Antibody variants against a DUF1476 protein

A lone tryptophan sits on a helix, with arginines for neighbors and a short loop close by. This is the site we are looking at, on a DUF1476 domain-containing protein from Methylobacteriaceae, and our binder is an antibody Fv. Every structure and binding effect here comes from computation, and none is measured.

Here is the target: MTTTFDERERAAERRFVQEEEARFHARNRRNRLLATWACERMRLTGTAAEGYVMSFAEGAVVTNDETLIARLQSDLKAAGIEATVDRLRTEMTRCAALAQAERRVEVALDQGTFV

And here is the starting Fv: VH: EVQLVESGGGLVQPGGSLRLSCAASGFTFSYYPMNWVRQAPGKGLEWVGEILSKVLNYTTHYAESVKGRFTISRDDSKNSLYLQMNSLKTEDTAVYYCARMVVELDDLDRLSYGLDPWGQGTTVTVSS VL: DIVMTQTPLSLSVTPGQPASISCKSSQSLVDKLGNKLLNWVLQKPGQSPQRLIYEVSKRDSGVPDRFSGSGSGTDFTLKISRVEAEDVGVYYCMQNVKGITFGQGTKLEIK

Computed backbone of the complex, before any changes:
Amino acid sequence: MTTTFDERERAAERRFVQEEEARFHARNRRNRLLATWACERMRLTGTAAEGYVMSFAEGAVVTNDETLIARLQSDLKAAGIEATVDRLRTEMTRCAALAQAERRVEVALDQGTFV
Amino acid sequence: EVQLVESGGGLVQPGGSLRLSCAASGFTFSYYPMNWVRQAPGKGLEWVGEILSKVLNYTTHYAESVKGRFTISRDDSKNSLYLQMNSLKTEDTAVYYCARMVVELDDLDRLSYGLDPWGQGTTVTVSS
Amino acid sequence: DIVMTQTPLSLSVTPGQPASISCKSSQSLVDKLGNKLLNWVLQKPGQSPQRLIYEVSKRDSGVPDRFSGSGSGTDFTLKISRVEAEDVGVYYCMQNVKGITFGQGTKLEIK
């Protein structure tokens, strides 16, 4: 037996799940963009670049942003590139903005806005 | 404190072979691409080649004038860079320097490349 | 190969006077990421080469501010605002876009 109250509760649960999925997707996309940016500087290409991006993104699922920046700095240093934490934090912010912009376009296309 | 020291230069006849070494200290050698640059007597600087870092699979590149005759290698466990020179010609007579490639990412998202430091050089003379 | 052409090949300068060295490349020295890959190297008499300026205009640590680099695309200039006796040596421009190529060098002497 389904009540009007039960239907509103299920709708709220669906919105929450959708919002959590969007946040997870955006953060994952940000991290892949950041790893790709790093590959360009390290001159990694092909399979090596793909492997780095995947490894970075997978490790990022279980780590906070400060730890990710420290890893990125260490990876760049192992490739002979000196970069400050502040510079890398700025780049992470840029990648976050790009991921958000991509998400807005995807939502608009799914809603038929550009048809 | 960062130092590069070349050795192995000497007198050799045309067609001969010679192996140069460059000992590195004061930095994590495996992180950096390394280069050989030579200078013929009374002449300018001429790039010989490079070997990239471990992250870039030790990829090598050579100046056209030495391709097929020279081989660059490195041993990161010994902090050492090598230049194997075969089929030597009189025009290979030079002081040979090793140099470290350093890269810095600046606040404007620009990569700055430079050879720093340079070693003191080792002299190779190819003469009959 | 990218050809680097320096002018003049020799300079003789009275102490306290300015000096200017031109370097022209056969191709743009801007890479895919927009980096400007032009350096200046100094070799003092009897010494190994040393980095002087990188990324067109950035002075290496310990290089006096009387040294300045400028330029874009294919035309680059090194200026010394007031030459001192310690500035004698051979100055090379260097590209790192495709391999490494040096200019012929400019020998700076004091009158």

Binder residues carry H: for the heavy chain or L: for the light chain, and target residues have no prefix. Numbering runs sequentially along each chain and follows no antibody scheme. Each variant is built on, and compared with, the best design so far, which we call the template.

We begin in CDR-H3 with H:D109G. The aspartate forms salt bridges with R41 and R87 and lies near E91. Predicted binding is greatly improved, and this variant becomes the template. Glycine hardly reaches either arginine, so those salt bridges apparently do not pay their way. Repulsion from E91 or the cost of stripping water from a carboxylate may outweigh them, or the loop may prefer glycine's flexibility.

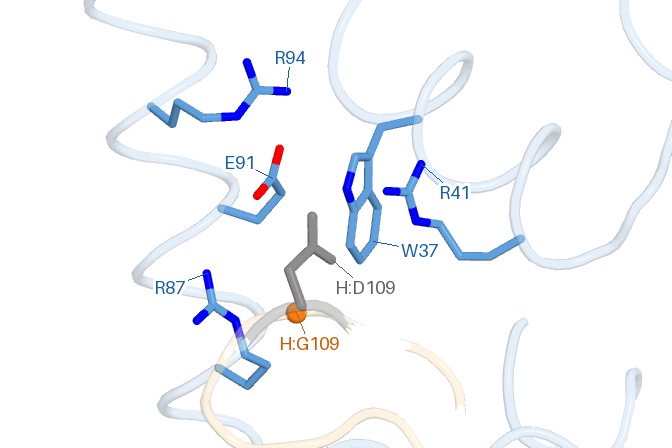
H:D109G, with the old side chain in gray, the new residue in orange, and target residues W37, R41, R87, E91 and R94 in blue. Each close-up shows one of several predicted models, with close polar atoms joined by dashes; some don't hold up in repeat predictions, and the text doesn't count them.

In the same loop, H:E104H replaces a glutamate that just grazes E82. Predicted binding is essentially unchanged, and we keep the template. Histidine rests against E82, but neither the closer contact nor the removal of a like charge seems to count for much.

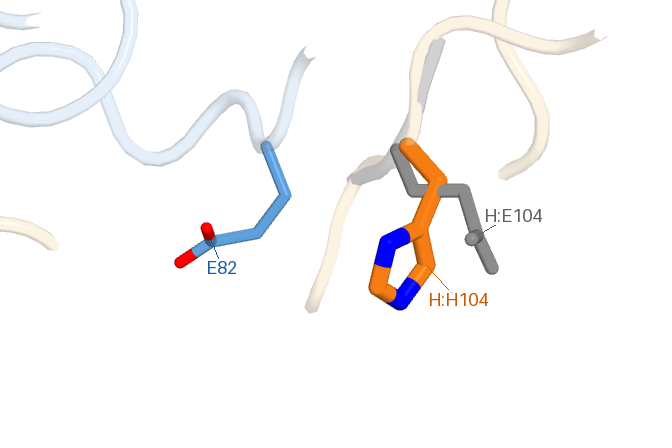
H:E104H beside target residue E82.

Now we pair H:V103T with H:G109D. The valine lies against I81 and makes a backbone hydrogen bond with E82, while the glycine skims R41 and R87. The pair is computed to be strongly unfavorable. Threonine keeps the valine's contacts, and aspartate regains its salt bridges and hydrogen-bonds to W37, but is again near E91. Undoing our first mutation could explain the loss, so threonine's share is unclear.

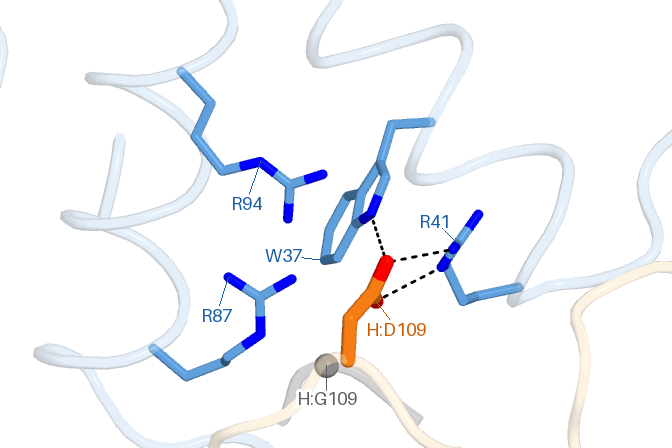
H:G109D among target residues W37, R41, R87 and R94.

The next variant combines H:L52R and H:V55I in CDR-H2 with H:V103I. The leucine brushes R43, and the valines touch A79 and I81, respectively. Predicted affinity is about the same, so the template stays. H:R52 hydrogen-bonds to the backbone of M42 and R43, H:I55 spreads over D75, A78 and A79, and H:I103 adds a backbone bond to G80. Neighboring contacts shift too, with H:Y32 leaving G80 and H:L56 leaving R43, so gains and losses may cancel.

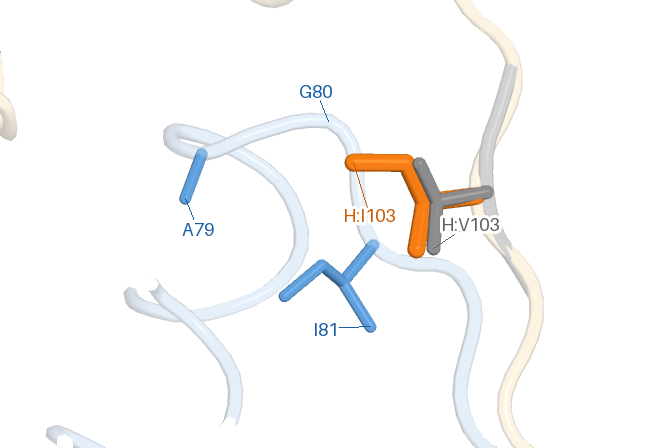
H:V103I with target residues A79, G80 and I81.

What about H:V103T together with L:L33H? The valine sits on I81, and the leucine, in CDR-L1, leans on E40. This variant underperforms badly in silico. Threonine again holds I81 and the E82 backbone, but histidine finds no lasting partner. Losing the light-chain contact and placing a hydroxyl by nonpolar I81 are both plausible costs, and we cannot separate them.

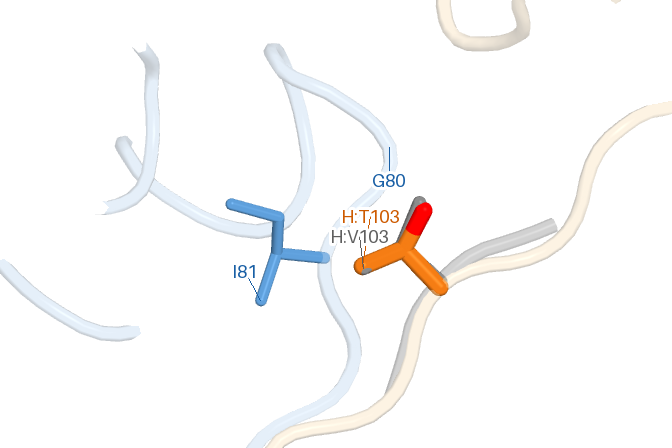
H:V103T next to target residues G80 and I81.

Over in CDR-H1, H:P33W puts a large ring where proline scarcely meets R43. Predicted binding holds level, and the mutation is not kept. Tryptophan lies against R43 and H:V55 picks up A78, which suggests that extra contact here is worth little in itself.

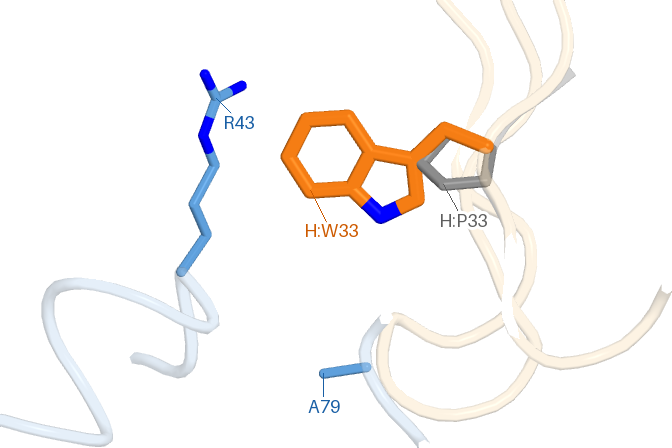
H:P33W with target residues R43 and A79.

Consider H:P33Y, H:V55I and H:L108N together. The proline is at the fringe of R43, the valine touches A79, and the leucine grazes R87. Predicted affinity is higher, and all three mutations enter the template. Isoleucine reaches L44 as well as A79, while tyrosine only brushes M42 and R43, and asparagine stays marginal at R87. Better nonpolar packing at H:I55 is a reasonable guess, though no mutation is isolated.

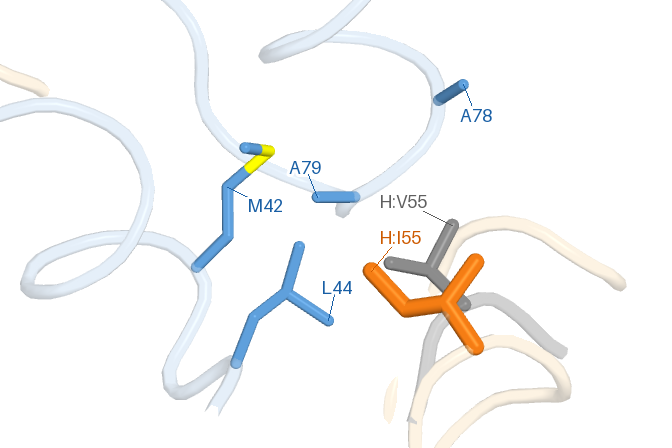
H:V55I among target residues M42, L44, A78 and A79.

Back in CDR-H3, H:L105N changes a leucine that nestles against W37, A83 and R87, its backbone hydrogen-bonded to that of E82. The mutation is predicted to impair binding severely. No reliable bound arrangement emerges, so we have no new contacts to read. Asparagine is shorter and polar, and it probably cannot replace a hydrocarbon side chain against the tryptophan ring.

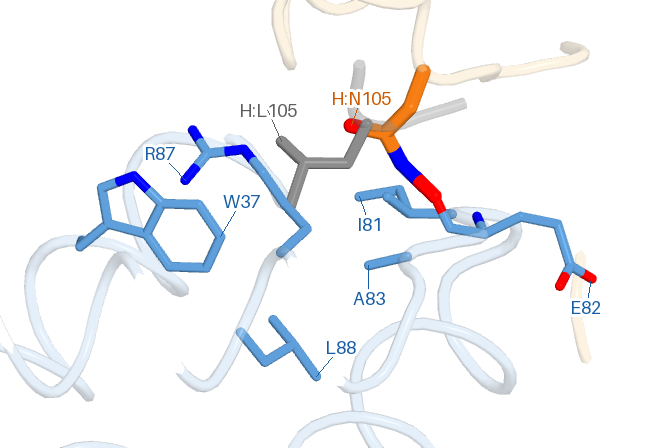
H:L105N with target residues W37, I81, E82, A83, R87 and L88.

Then we change three neighbors, with H:E104N, H:L105H and H:D106E. The two acids lightly touch E82 and R87, respectively, flanking the leucine on W37. Predicted binding is sharply reduced, and the Fv cannot be placed with confidence. Given the previous variant, losing the leucine is the likeliest cause, although the flanking mutations may contribute.

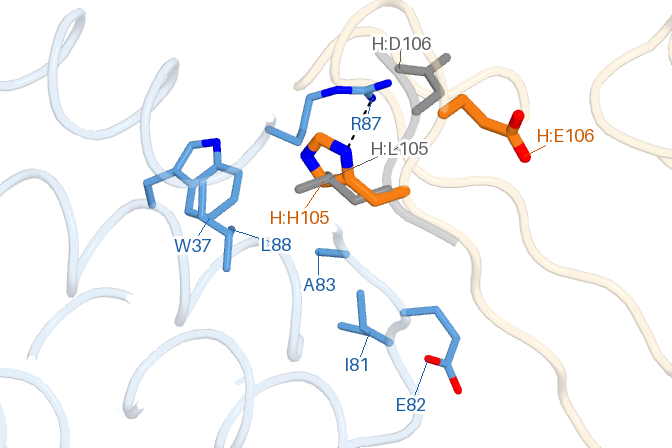
H:L105H and H:D106E with target residues W37, I81, E82, A83, R87 and L88.

With H:N108D, an amide at the edge of R87 becomes an acid. Predicted binding is effectively unchanged, and the template stands. Aspartate remains just as peripheral and forms no salt bridge, presumably because it is too loosely placed to profit from the arginine's charge.

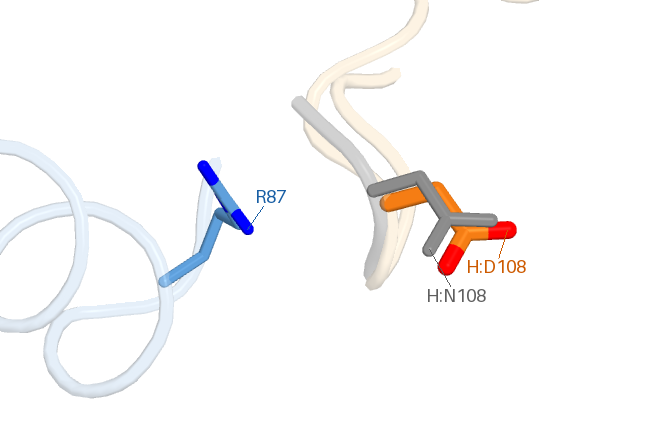
H:N108D near target residue R87.

Now take H:N108S, H:G109D and L:L33N. The asparagine grazes R87, the glycine grazes R41 and R87, and the light-chain leucine covers E40 and R41. The combination is computed to be unfavorable. Neither H:S108 nor L:N33 keeps a steady contact, and H:D107 loses its backbone hydrogen bond to R87. H:D109 again bonds with W37 and both arginines, close to E91. Its return and the missing leucine could both play a part.

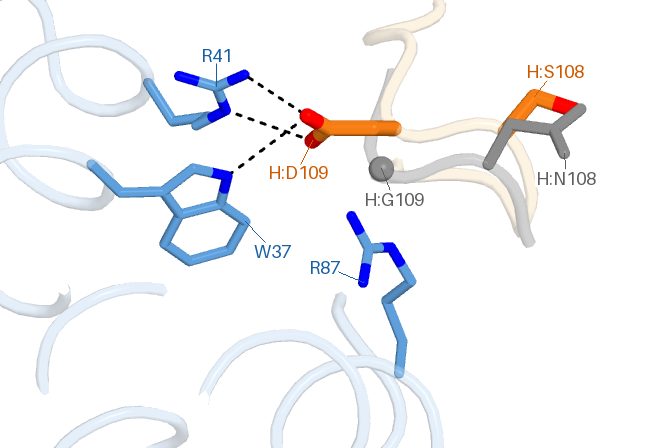
H:G109D and H:N108S with target residues W37, R41 and R87.

Another variant joins H:L52N to H:L105Q, replacing one leucine that barely reaches R43 and one seated on W37, A83 and R87. Predicted affinity is far lower, and the model offers no dependable complex. H:L52N may matter, but three different polar replacements of H:L105 now share this outcome, which points to a need for nonpolar packing there.

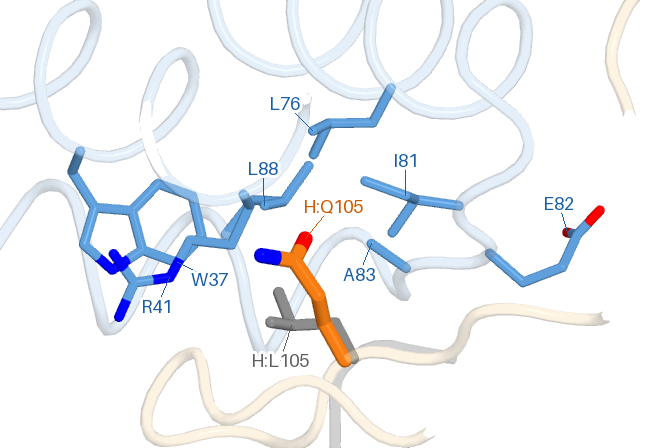
H:L105Q, laid onto the template's pose, with target residues including W37, R41, I81, A83 and L88.

H:S53N, H:R110G and L:N35D all alter residues with no consistent target contact. Together they are predicted to impair binding. New hydrogen bonds link H:N53 to the A78 backbone, H:Y33 to the A79 backbone, and the H:G109 backbone to R41, while H:Y31 loses its backbone bond with G80. H:G110 and L:D35 remain unengaged. The lost bond or an altered loop shape may be responsible, but the contacts do not settle it.

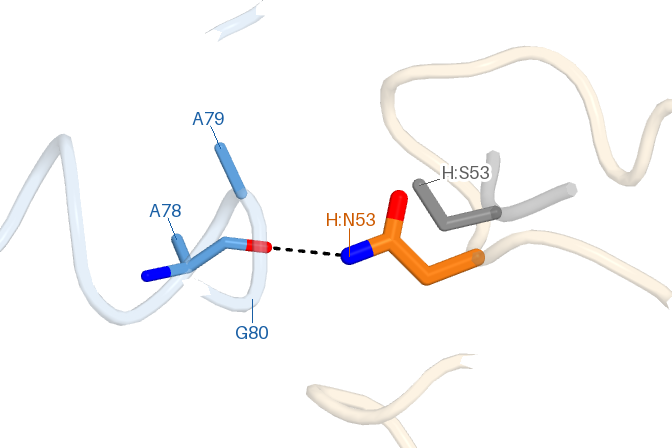
H:S53N beside target residues A78, A79 and G80.

We turn to H:Y31W with H:E104L. The tyrosine lies across K77 and A78 and bonds to the G80 backbone, and the glutamate brushes E82. This variant underperforms the template in silico. Tryptophan preserves the tyrosine's contacts and leucine settles against E82, so the contacts give no clear explanation. The larger ring may fit less well, or a nonpolar group may be a poor neighbor for E82.

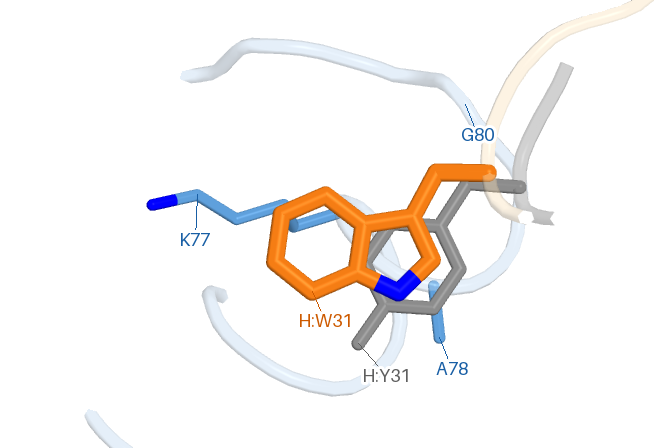
H:Y31W with target residues K77, A78 and G80.

Next come H:V103I and H:D106L. The valine contacts I81 and the E82 backbone, and the aspartate just reaches R87. Predicted binding is improved, and both mutations are kept. The new residues have the same contacts as the old. Isoleucine may fill the space by I81 better, or shedding a charge may suit this acidic loop. Since H:V103I also appears in a neutral combination, we cannot credit it alone.

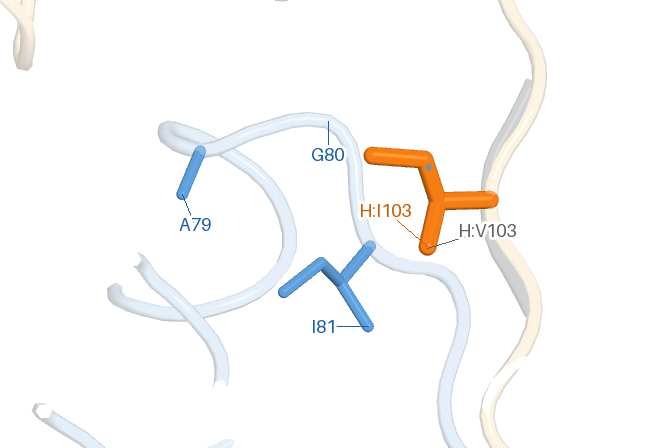
H:V103I alongside target residues A79, G80 and I81.

That variant is the best of the series. It carries H:P33Y, H:V55I, H:V103I, H:D106L, H:L108N and H:D109G, its interface is modelled with confidence, and its predicted binding is far better than that of the starting Fv.

Here is its sequence: VH: EVQLVESGGGLVQPGGSLRLSCAASGFTFSYYYMNWVRQAPGKGLEWVGEILSKILNYTTHYAESVKGRFTISRDDSKNSLYLQMNSLKTEDTAVYYCARMVIELLDNGRLSYGLDPWGQGTTVTVSS VL: DIVMTQTPLSLSVTPGQPASISCKSSQSLVDKLGNKLLNWVLQKPGQSPQRLIYEVSKRDSGVPDRFSGSGSGTDFTLKISRVEAEDVGVYYCMQNVKGITFGQGTKLEIK

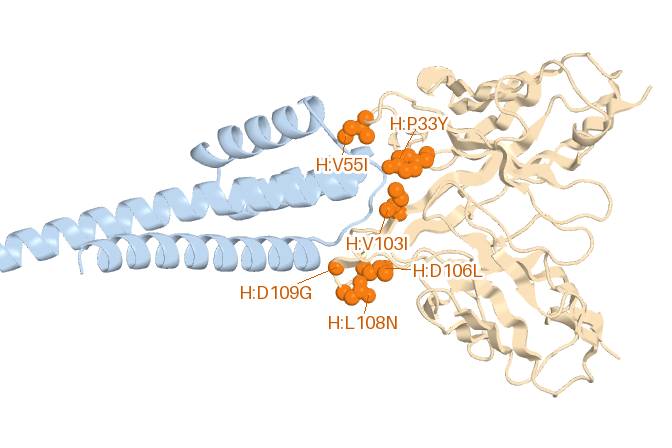
The whole final complex, with the target in pale blue, the binder in pale orange, and side chains that differ from the start as orange spheres.

So what does this target want from a binder? The predictions favor nonpolar packing and backbone hydrogen bonds, despite the site's many charges. The clearest preference is for leucine at H:105, against W37, A83 and R87. Beside it, they favor an aliphatic residue at H:103 on I81, with both positions bonded to the E82 backbone. Around that center, the favored design has H:Y31 on K77 and A78, H:I55 on A79, H:L56 on R43, H:L111 on R41, and L:L33 on E40 and R41, although none of these is tested alone.

The predictions argue against polar replacements for H:L105, and against aspartate at H:109, where glycine does much better. With less certainty, they also disfavor polar residues at H:103 and L:33. Added contact at H:33 or H:104, or an acid at H:108, brings no computed gain by itself in the variants we have seen.